# Side-chain swaps in a minibinder against a DinB family protein

The target is a DinB family protein from Bacillales.

Target sequence: MLLRHLLATLAYRATQAFSNAPSNFPELVIGKDVRTPIEILRHMSRVLTYAHSLLEPKDDGDNYEFSSGTWEWEVDRFYGVLEKLDQVFIESKTGDITWQQLVQGPLADAITHVGQLTMLRRMADSPVTYENFIKADIQIGKIRYLL

Starting binder: SAPLTPAQERIVRMAYDDAEPVSSAIEELNAELAAVPDPNSEEARKLRRQLRRNVAVMRRMRAAFRREFPEIAETPEGQEVLAELQPDTSGLNQ

A model of the two together, with the target as the first chain:
């Protein structure tokens, strides 16, 4: 339950970072050593996909490519990998990575990257609307949002 | 040879970022396999299974890098990426 709630929280907070972004936000360049927003989103999805592969090694639904698609494609991929992870948690599968390692590694990583996206929204003069997340209606199993 | 463009530098950095967790896992699995006293034990078989999975992931990354970025792959920086993406399969030869 707690792990699935963390997934739903990640999806919810990431959705806030995606919502109402300016059309040029995905390609925002702050500096040569700072990932653009689409690079951050791609990186989150790749890390989570690798983590999923350690739990569900026979899933053949993810190809390795370095080129990004559109922002919309990367958002869809991000939701998709979270849905796959949620299904693994429903089935209580374990594998080459423990649940503690999932939390401290890829899930915590993804949360920090959502924080980077919200900062970049402010740098793009399009801050995410404030929300008191203690009161947020975060529902286990609700991963994919319409933007 | 000519320096990489800023866009090409971002691609090289991305490749290292993608590789890092897989490369680290392969290194650790090889070390753990070398430490297992009985190479025919269930523990050794489990570790080799994990190693094969990570090796397969890294091979797919290496092929993708060559396919998508052939011009970068010919540069010194690209050759370093390809070397990083070359999996160490020594633990599978037990």
């Amino acid at each position: 339950m707690l792990l699935r709630h963390l997934l739903a929280t990640l999806a919810y907070r990431a959705t806030q970072a995606f919502s109402n972004a300016p059309s040029n936000f995905p390609e925002l360049v702050i500096g040569k050593d700072v990932r653009t927003p689409i690079e951050i989103l791609r990186h989150m999805s790749r890390v989570l996909t690798y983590a999923h592969s350690l739990l569900e090694p026979k899933d053949d639904g993810d190809n390795y490519e370095f080129s990004s698609g559109t922002w919309e494609w990367e958002v869809d991929r991000f939701y998709g990998v979270l849905e796959k992870l949620d299904q693994v948690f429903i089935e209580s599968k374990t594998g080459d990575i423990t649940w503690q390692q999932l939390v401290q590694g890829p899930l915590a990583d993804a949360i920090t990257h959502v924080g980077q996206l919200t900062m970049l929204r402010r740098m793009a003069d399009s801050p995410v609307t404030y929300e008191n997340f203690i009161k947020a209606d975060i529902q286990i199993g609700k991963i994919r949002y319409l933007l | 040879s000519a320096p990489l463009t800023p866009a090409q530098e971002r691609i090289v950095r991305m490749a290292y970022d993608d590789a890092e967790p897989v490369s680290s896992a392969i290194e650790e699995l090889n070390a753990e396999l070398a430490a297992v006293p009985d190479p025919n034990s269930e523990e050794a078989r489990k570790l080799r299974r994990q190693l094969r999975r990570n090796v397969a992931v890294m091979r797919r990354m290496r092929a993708a890098f060559r396919r998508e970025f052939p011009e970068i792959a010919e540069t010194p920086e690209g050759q370093e990426v390809l070397a990083e993406l070359q999996p160490d399969t020594s633990g599978l030869n037990q």

All structures and outcomes here are predictions from a structural model, plausible but untested by experiment.

## Round 1: M14Q, D18M, R60Y, F69Y

In binder helix 1, M14 and D18 touch target R42 and F66. Helix 2's R60 grazes target Y64, and the binder's loop residue F69 meets F66.

The calculation strongly disfavors the set. Binder Q14 moves to target E39, while M18 cannot keep the aspartate's salt bridge to R42. Losing that charge may outweigh the new tyrosines' contacts, though no swap is isolated.

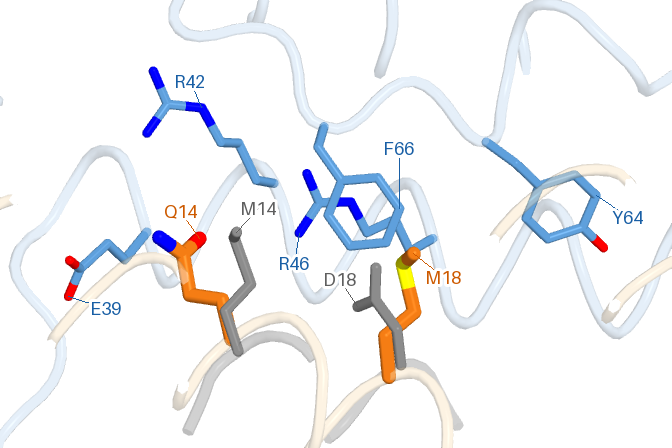
D18M and M14Q near target E39, R42, R46 and F66, with old side chains gray, new ones orange and target residues blue. In every panel, a dashed line is a polar contact in that particular model; the text goes by what most predictions agree on, which may be fewer bonds.

## Round 2: R10H

The starting design remains the parent, the best so far. Its R10, in helix 1, hydrogen-bonds to the backbone of target G31 and V34 and pairs with E39.

Predicted binding is sharply reduced. Histidine hydrogen-bonds to E39 but loses the backbone bonds, probably because it is too short to reach the loop.

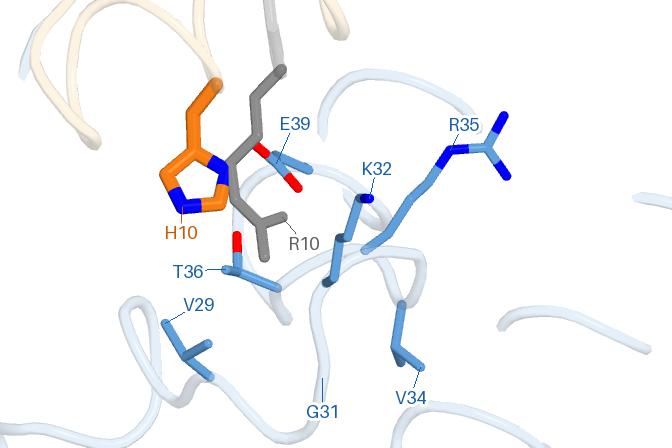
R10H beside target G31, V34 and E39.

## Round 3: D17Q, N54L, F69L

Binder D17 (helix 1) forms a salt bridge with target R35, N54 (helix 2) hydrogen-bonds to target Y50, and F69 touches target F66.

The combination is predicted to impair binding greatly. Both leucines keep their partners, but the hydrogen bond goes, and Q17 only brushes R35. Lost polar pairing is a plausible cause.

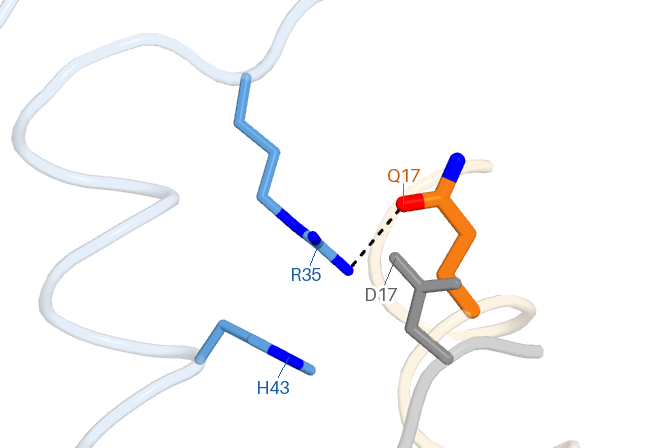
D17Q with target R35 and H43.

## Round 4: N54Y

Here binder N54, the hydrogen-bond partner of target Y50, changes alone.

Predicted binding is reduced. Tyrosine rests against target Y50 and L54 without that bond. Leucine also lost it, suggesting that a small polar group suits this spot better than bulk.

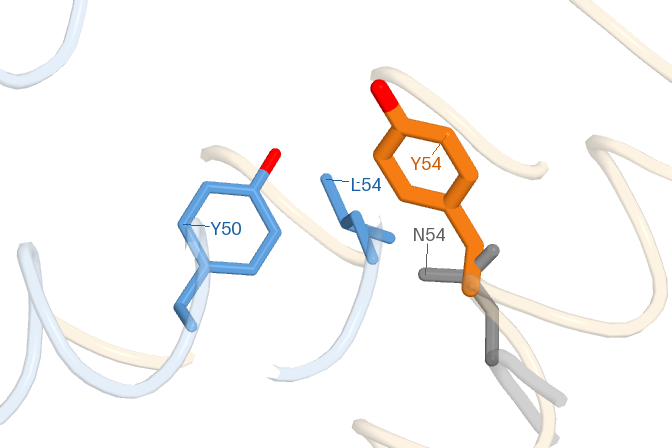
N54Y with target Y50 and L54.

## Round 5: R10V, D18V, R60M, E68W

Binder R10 and D18 pair with target E39 and R42. On helix 2, R60 skims target Y64, and E68 hydrogen-bonds to target F66 and S67.

These swaps are heavily disfavored by the calculation, which cannot place the binder reliably. Removing several polar anchors together may be responsible.

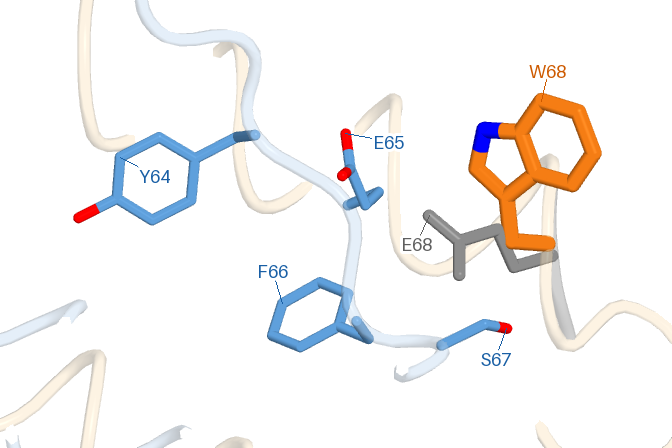
E68W, laid onto the parent's pose, near target E65, F66 and S67.

## Round 6: E68Q

Besides bonding to target F66 and S67, binder E68 lies against another acid, target E65.

Predicted binding is improved, and this design becomes the parent. Glutamine keeps the bond to the F66 backbone, though not those to S67. The likely benefit is shedding a negative charge beside E65 while still hydrogen-bonding.

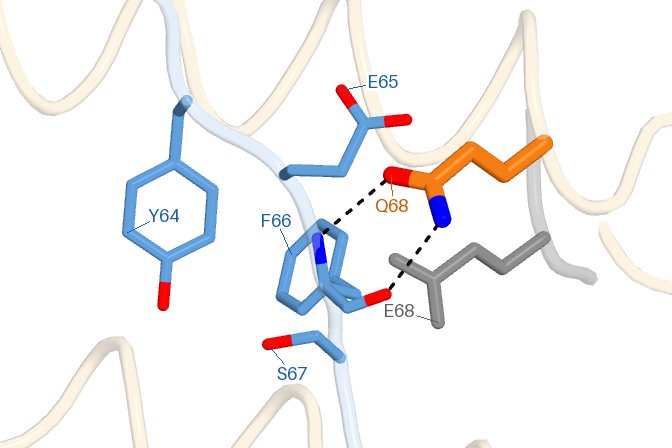
E68Q beside target E65, F66 and S67.

## Round 7: D18W, E20N, R67E

In the new parent's helix 1, D18 pairs with target R42 and R46, and E20 with target R35. Helix 2's R67 bonds to the backbone of target Y64.

Predicted binding falls steeply. Binder W18 lies against target R46, Y64, F66 and R77, while N20 and E67 find no lasting partners. Added bulk apparently cannot replace the salt bridges.

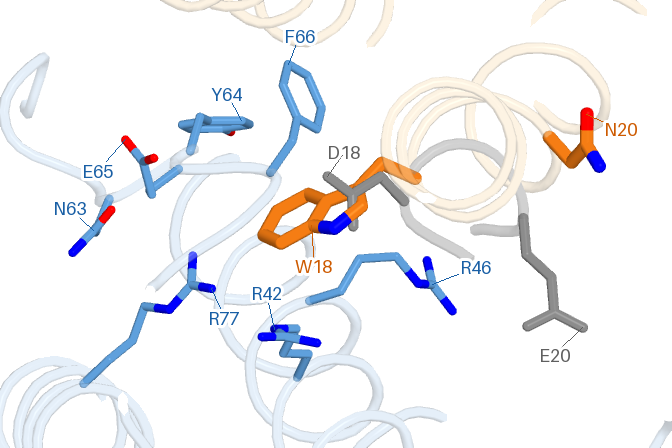
D18W and E20N with target R42, R46, Y64, F66 and R77.

## Round 8: M14E, E20Q, V57F, F69Y

Binder M14 touches target R42 and F66, E20 pairs with target R35, and F69 meets F66. V57, on helix 2, has no consistent partner.

The calculation favors the set, and all four swaps carry forward. In a shifted pose, binder E14 bridges target R35 and R46 despite the nearby acid E39, while Q20 disengages. Binder F57 settles against target T49, Y50, S53 and Y64, and Y69 hydrogen-bonds to target S67. Charge pairing and aromatic packing may both help, but their shares cannot be separated.

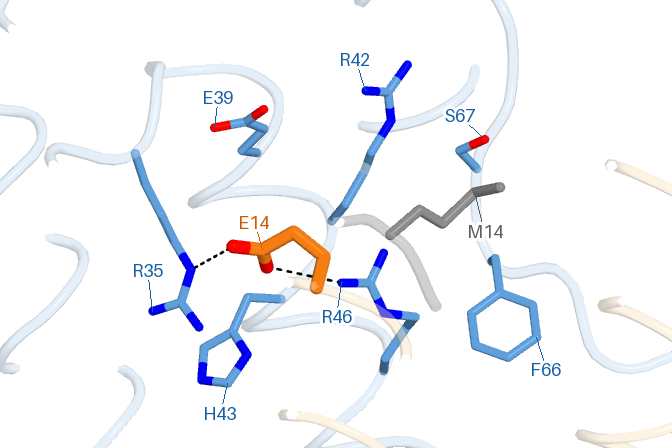
M14E among target R35, E39, R42 and R46.

## Round 9: E14K, F57I, A64M, R67E

Binder E14 and F57 hold the contacts just described. On helix 2, A64 sits against target Y64 and F66, and R67 pairs with target E65.

This variant is predicted to impair binding severely, and no dependable pose emerges. The charge reversals plausibly cause repulsion, setting lysine against arginines and glutamate against glutamate.

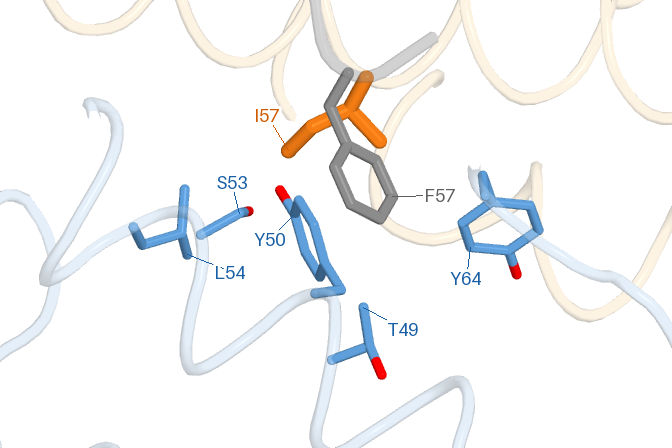
F57I, laid onto the parent's pose, near target T49, Y50, S53 and Y64.

## Round 10: A64W

This swap isolates binder A64, whose methyl group nestles against target Y64 and F66.

Predicted binding is greatly reduced. Tryptophan contacts target F66 and S67 but leaves Y64, and binder E14 loses target R35. The large ring probably disturbs a close fit.

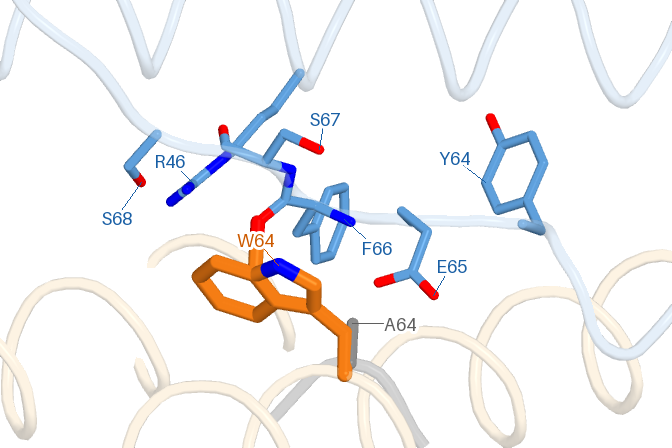
A64W with target Y64, F66 and S67.

## Round 11: E14R, F57L, M61S

Binder E14 pairs with target R35 and R46. Along helix 2, F57 and M61 together cover target Y50, Y64 and F66.

The calculation strongly disfavors the trio and yields no trustworthy placement. Repulsion among arginines and a smaller hydrophobic surface are both possible reasons.

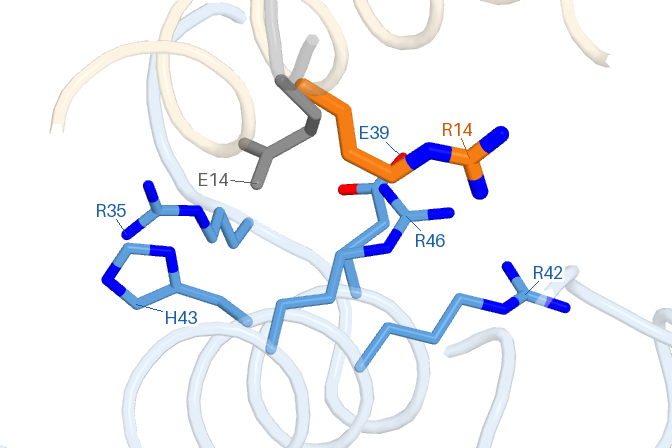
E14R near target R35, E39, R42 and R46.

## Round 12: R13E, P21F, F65L, Y69F

On helix 1, R13 bonds to the backbone of target K32, and P21 grazes target Y50. Binder F65 (helix 2) and Y69 touch target F66.

The swaps are predicted to impair binding. Binder F21 gains contact with Y50 and L65 keeps F66, but F69 touches only target S67. Binder E13 and R10 make no bonds to the target's K32 loop, which may explain the decline.

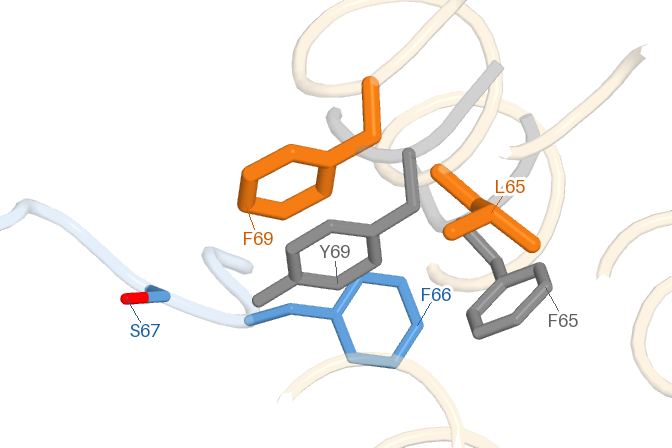
Y69F and F65L beside target F66 and S67.

## Round 13: F57M

Binder F57, which spans target T49, Y50, S53 and Y64, now changes alone.

A large reduction in predicted binding follows. Methionine retains only Y64, and binder R10 and R13 lose their backbone bonds. A broad, rigid ring seems necessary to span this patch, consistent with the sets containing isoleucine or leucine.

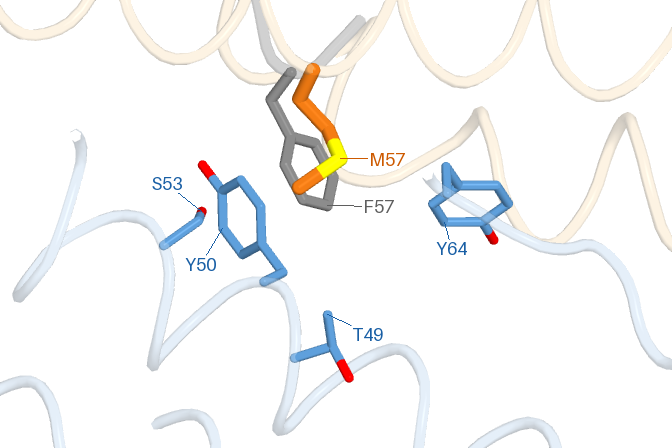
F57M with target T49, Y50, S53 and Y64.

## Round 14: Q68H

In this parent, Q68 hydrogen-bonds to target E65 and to the backbone of F66 and S67.

Histidine is disfavored by the calculation. It keeps E65 but loses the backbone bonds. Avoiding negative charge thus seems insufficient, and glutamine's flexible amide probably fits the backbone better.

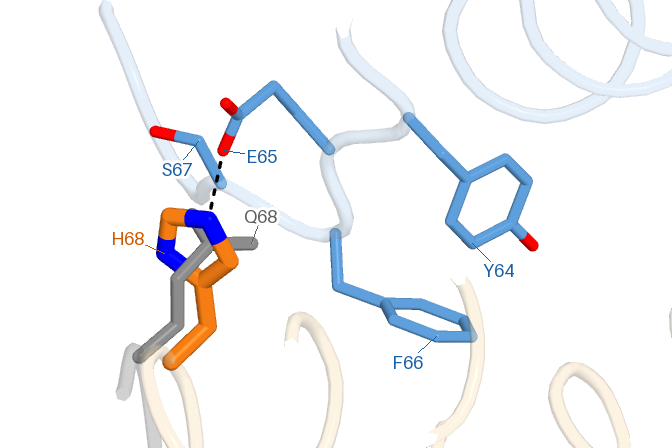
Q68H beside target E65, F66 and S67.

## Round 15: E14K, R60V, R67Q, Y69F

Binder E14 pairs with target R35 and R46. Along the target's loop, binder R60 contacts D60 and D62, R67 holds Y64 and E65, and Y69 bonds to S67.

Predicted binding is much reduced. Binder K14 lies beside the like-charged target R42, V60 touches target G61, Q67 disengages, and F69 lacks the bonding hydroxyl. Repulsion and lost polar contacts probably combine.

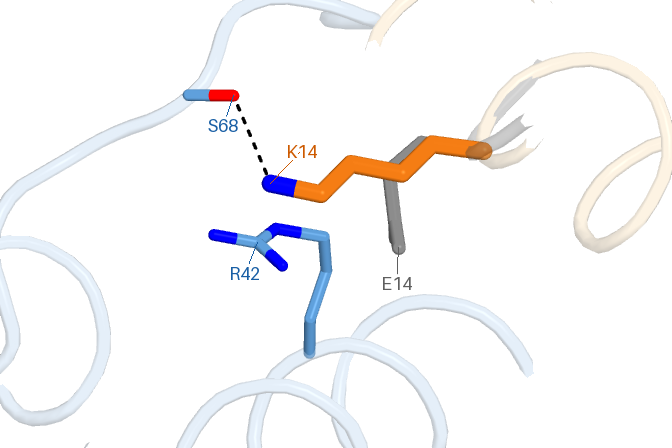
E14K, with the old binder laid onto the new pose, near target R42 and S68.

## Round 16: D17E, P21S, Q86E

Binder D17 pairs with target R35, P21 brushes target Y50, and Q86, in a binder loop, has no regular partner.

The set is predicted to improve binding and becomes the parent. Binder E17 keeps the salt bridge, while S21 and E86 make no lasting contact. Elsewhere, binder K46 and R49 engage target D96, and Y69 loses its bond to target S67. These contacts do not clearly explain the gain.

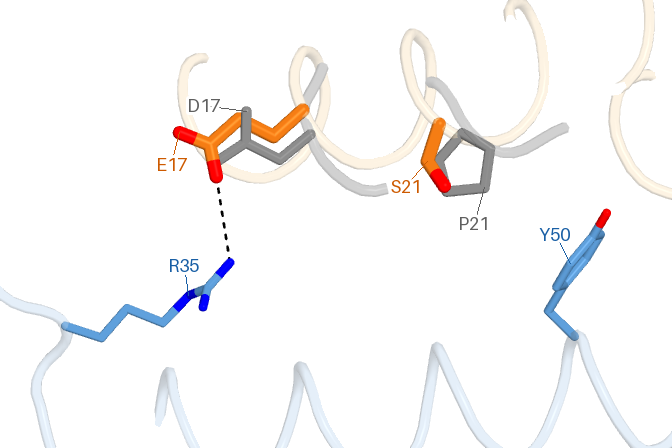
D17E and P21S with target R35 and Y50.

## Round 17: E14F, D18E, R53D

Binder E14 pairs with target R35 and shares target R46 with D18. R53, on helix 2, contacts target L54 and P57.

The calculation disfavors these swaps, so the parent stays. The pose shifts: binder F14 lies against target I38, R42, S67 and G69, E18 pairs with target R42, R46 and R77, and D53 detaches. The new salt bridges apparently cannot offset the original contacts lost at binder positions 10, 14 and 53.

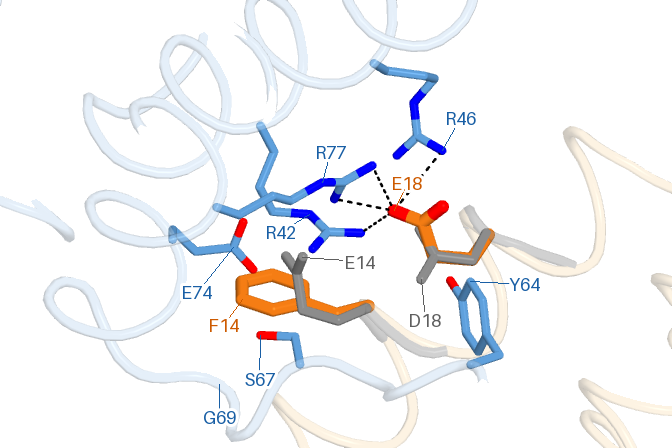
E14F and D18E, with the old binder laid onto the new pose, near target R42, R46 and R77.

## What this target wants

The best design comes from round 16. It carries M14E, D17E, E20Q, P21S, V57F, E68Q, F69Y and Q86E, and its predicted binding is far better than the starting design's.

Final binder: SAPLTPAQERIVREAYEDAQSVSSAIEELNAELAAVPDPNSEEARKLRRQLRRNVAFMRRMRAAFRRQYPEIAETPEGQEVLAELEPDTSGLNQ

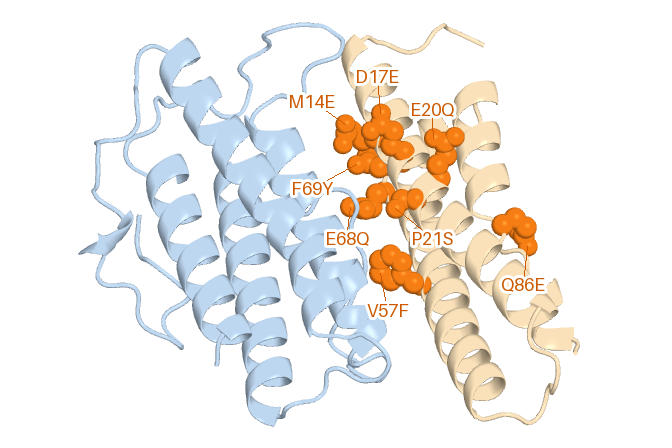
The final complex, with the target pale blue, the binder pale orange and side chains that differ from the start as orange spheres.

On binder helix 1, the predictions favor acids at 14, 17 and 18, facing target R35 and R46. Arginines at 10 and 13 supply the reach to bond to the backbone around target K32.

On helix 2, they favor phenylalanine at 57 against target Y50 and Y64, asparagine at 54 for Y50, a small residue at 64, and glutamine at 68 beside target E65. Binder M61, F65 and Y69 cover target Y64 and F66, while arginines at 49, 53 and 67 add polar contacts, though none of these supporting residues is tested alone.

The calculation disfavors histidine at 10 or 68, tyrosine at 54, methionine at 57 and tryptophan at 64. Combined swaps also argue, less directly, against a positive charge at 14 or a hydrophobic residue at 18.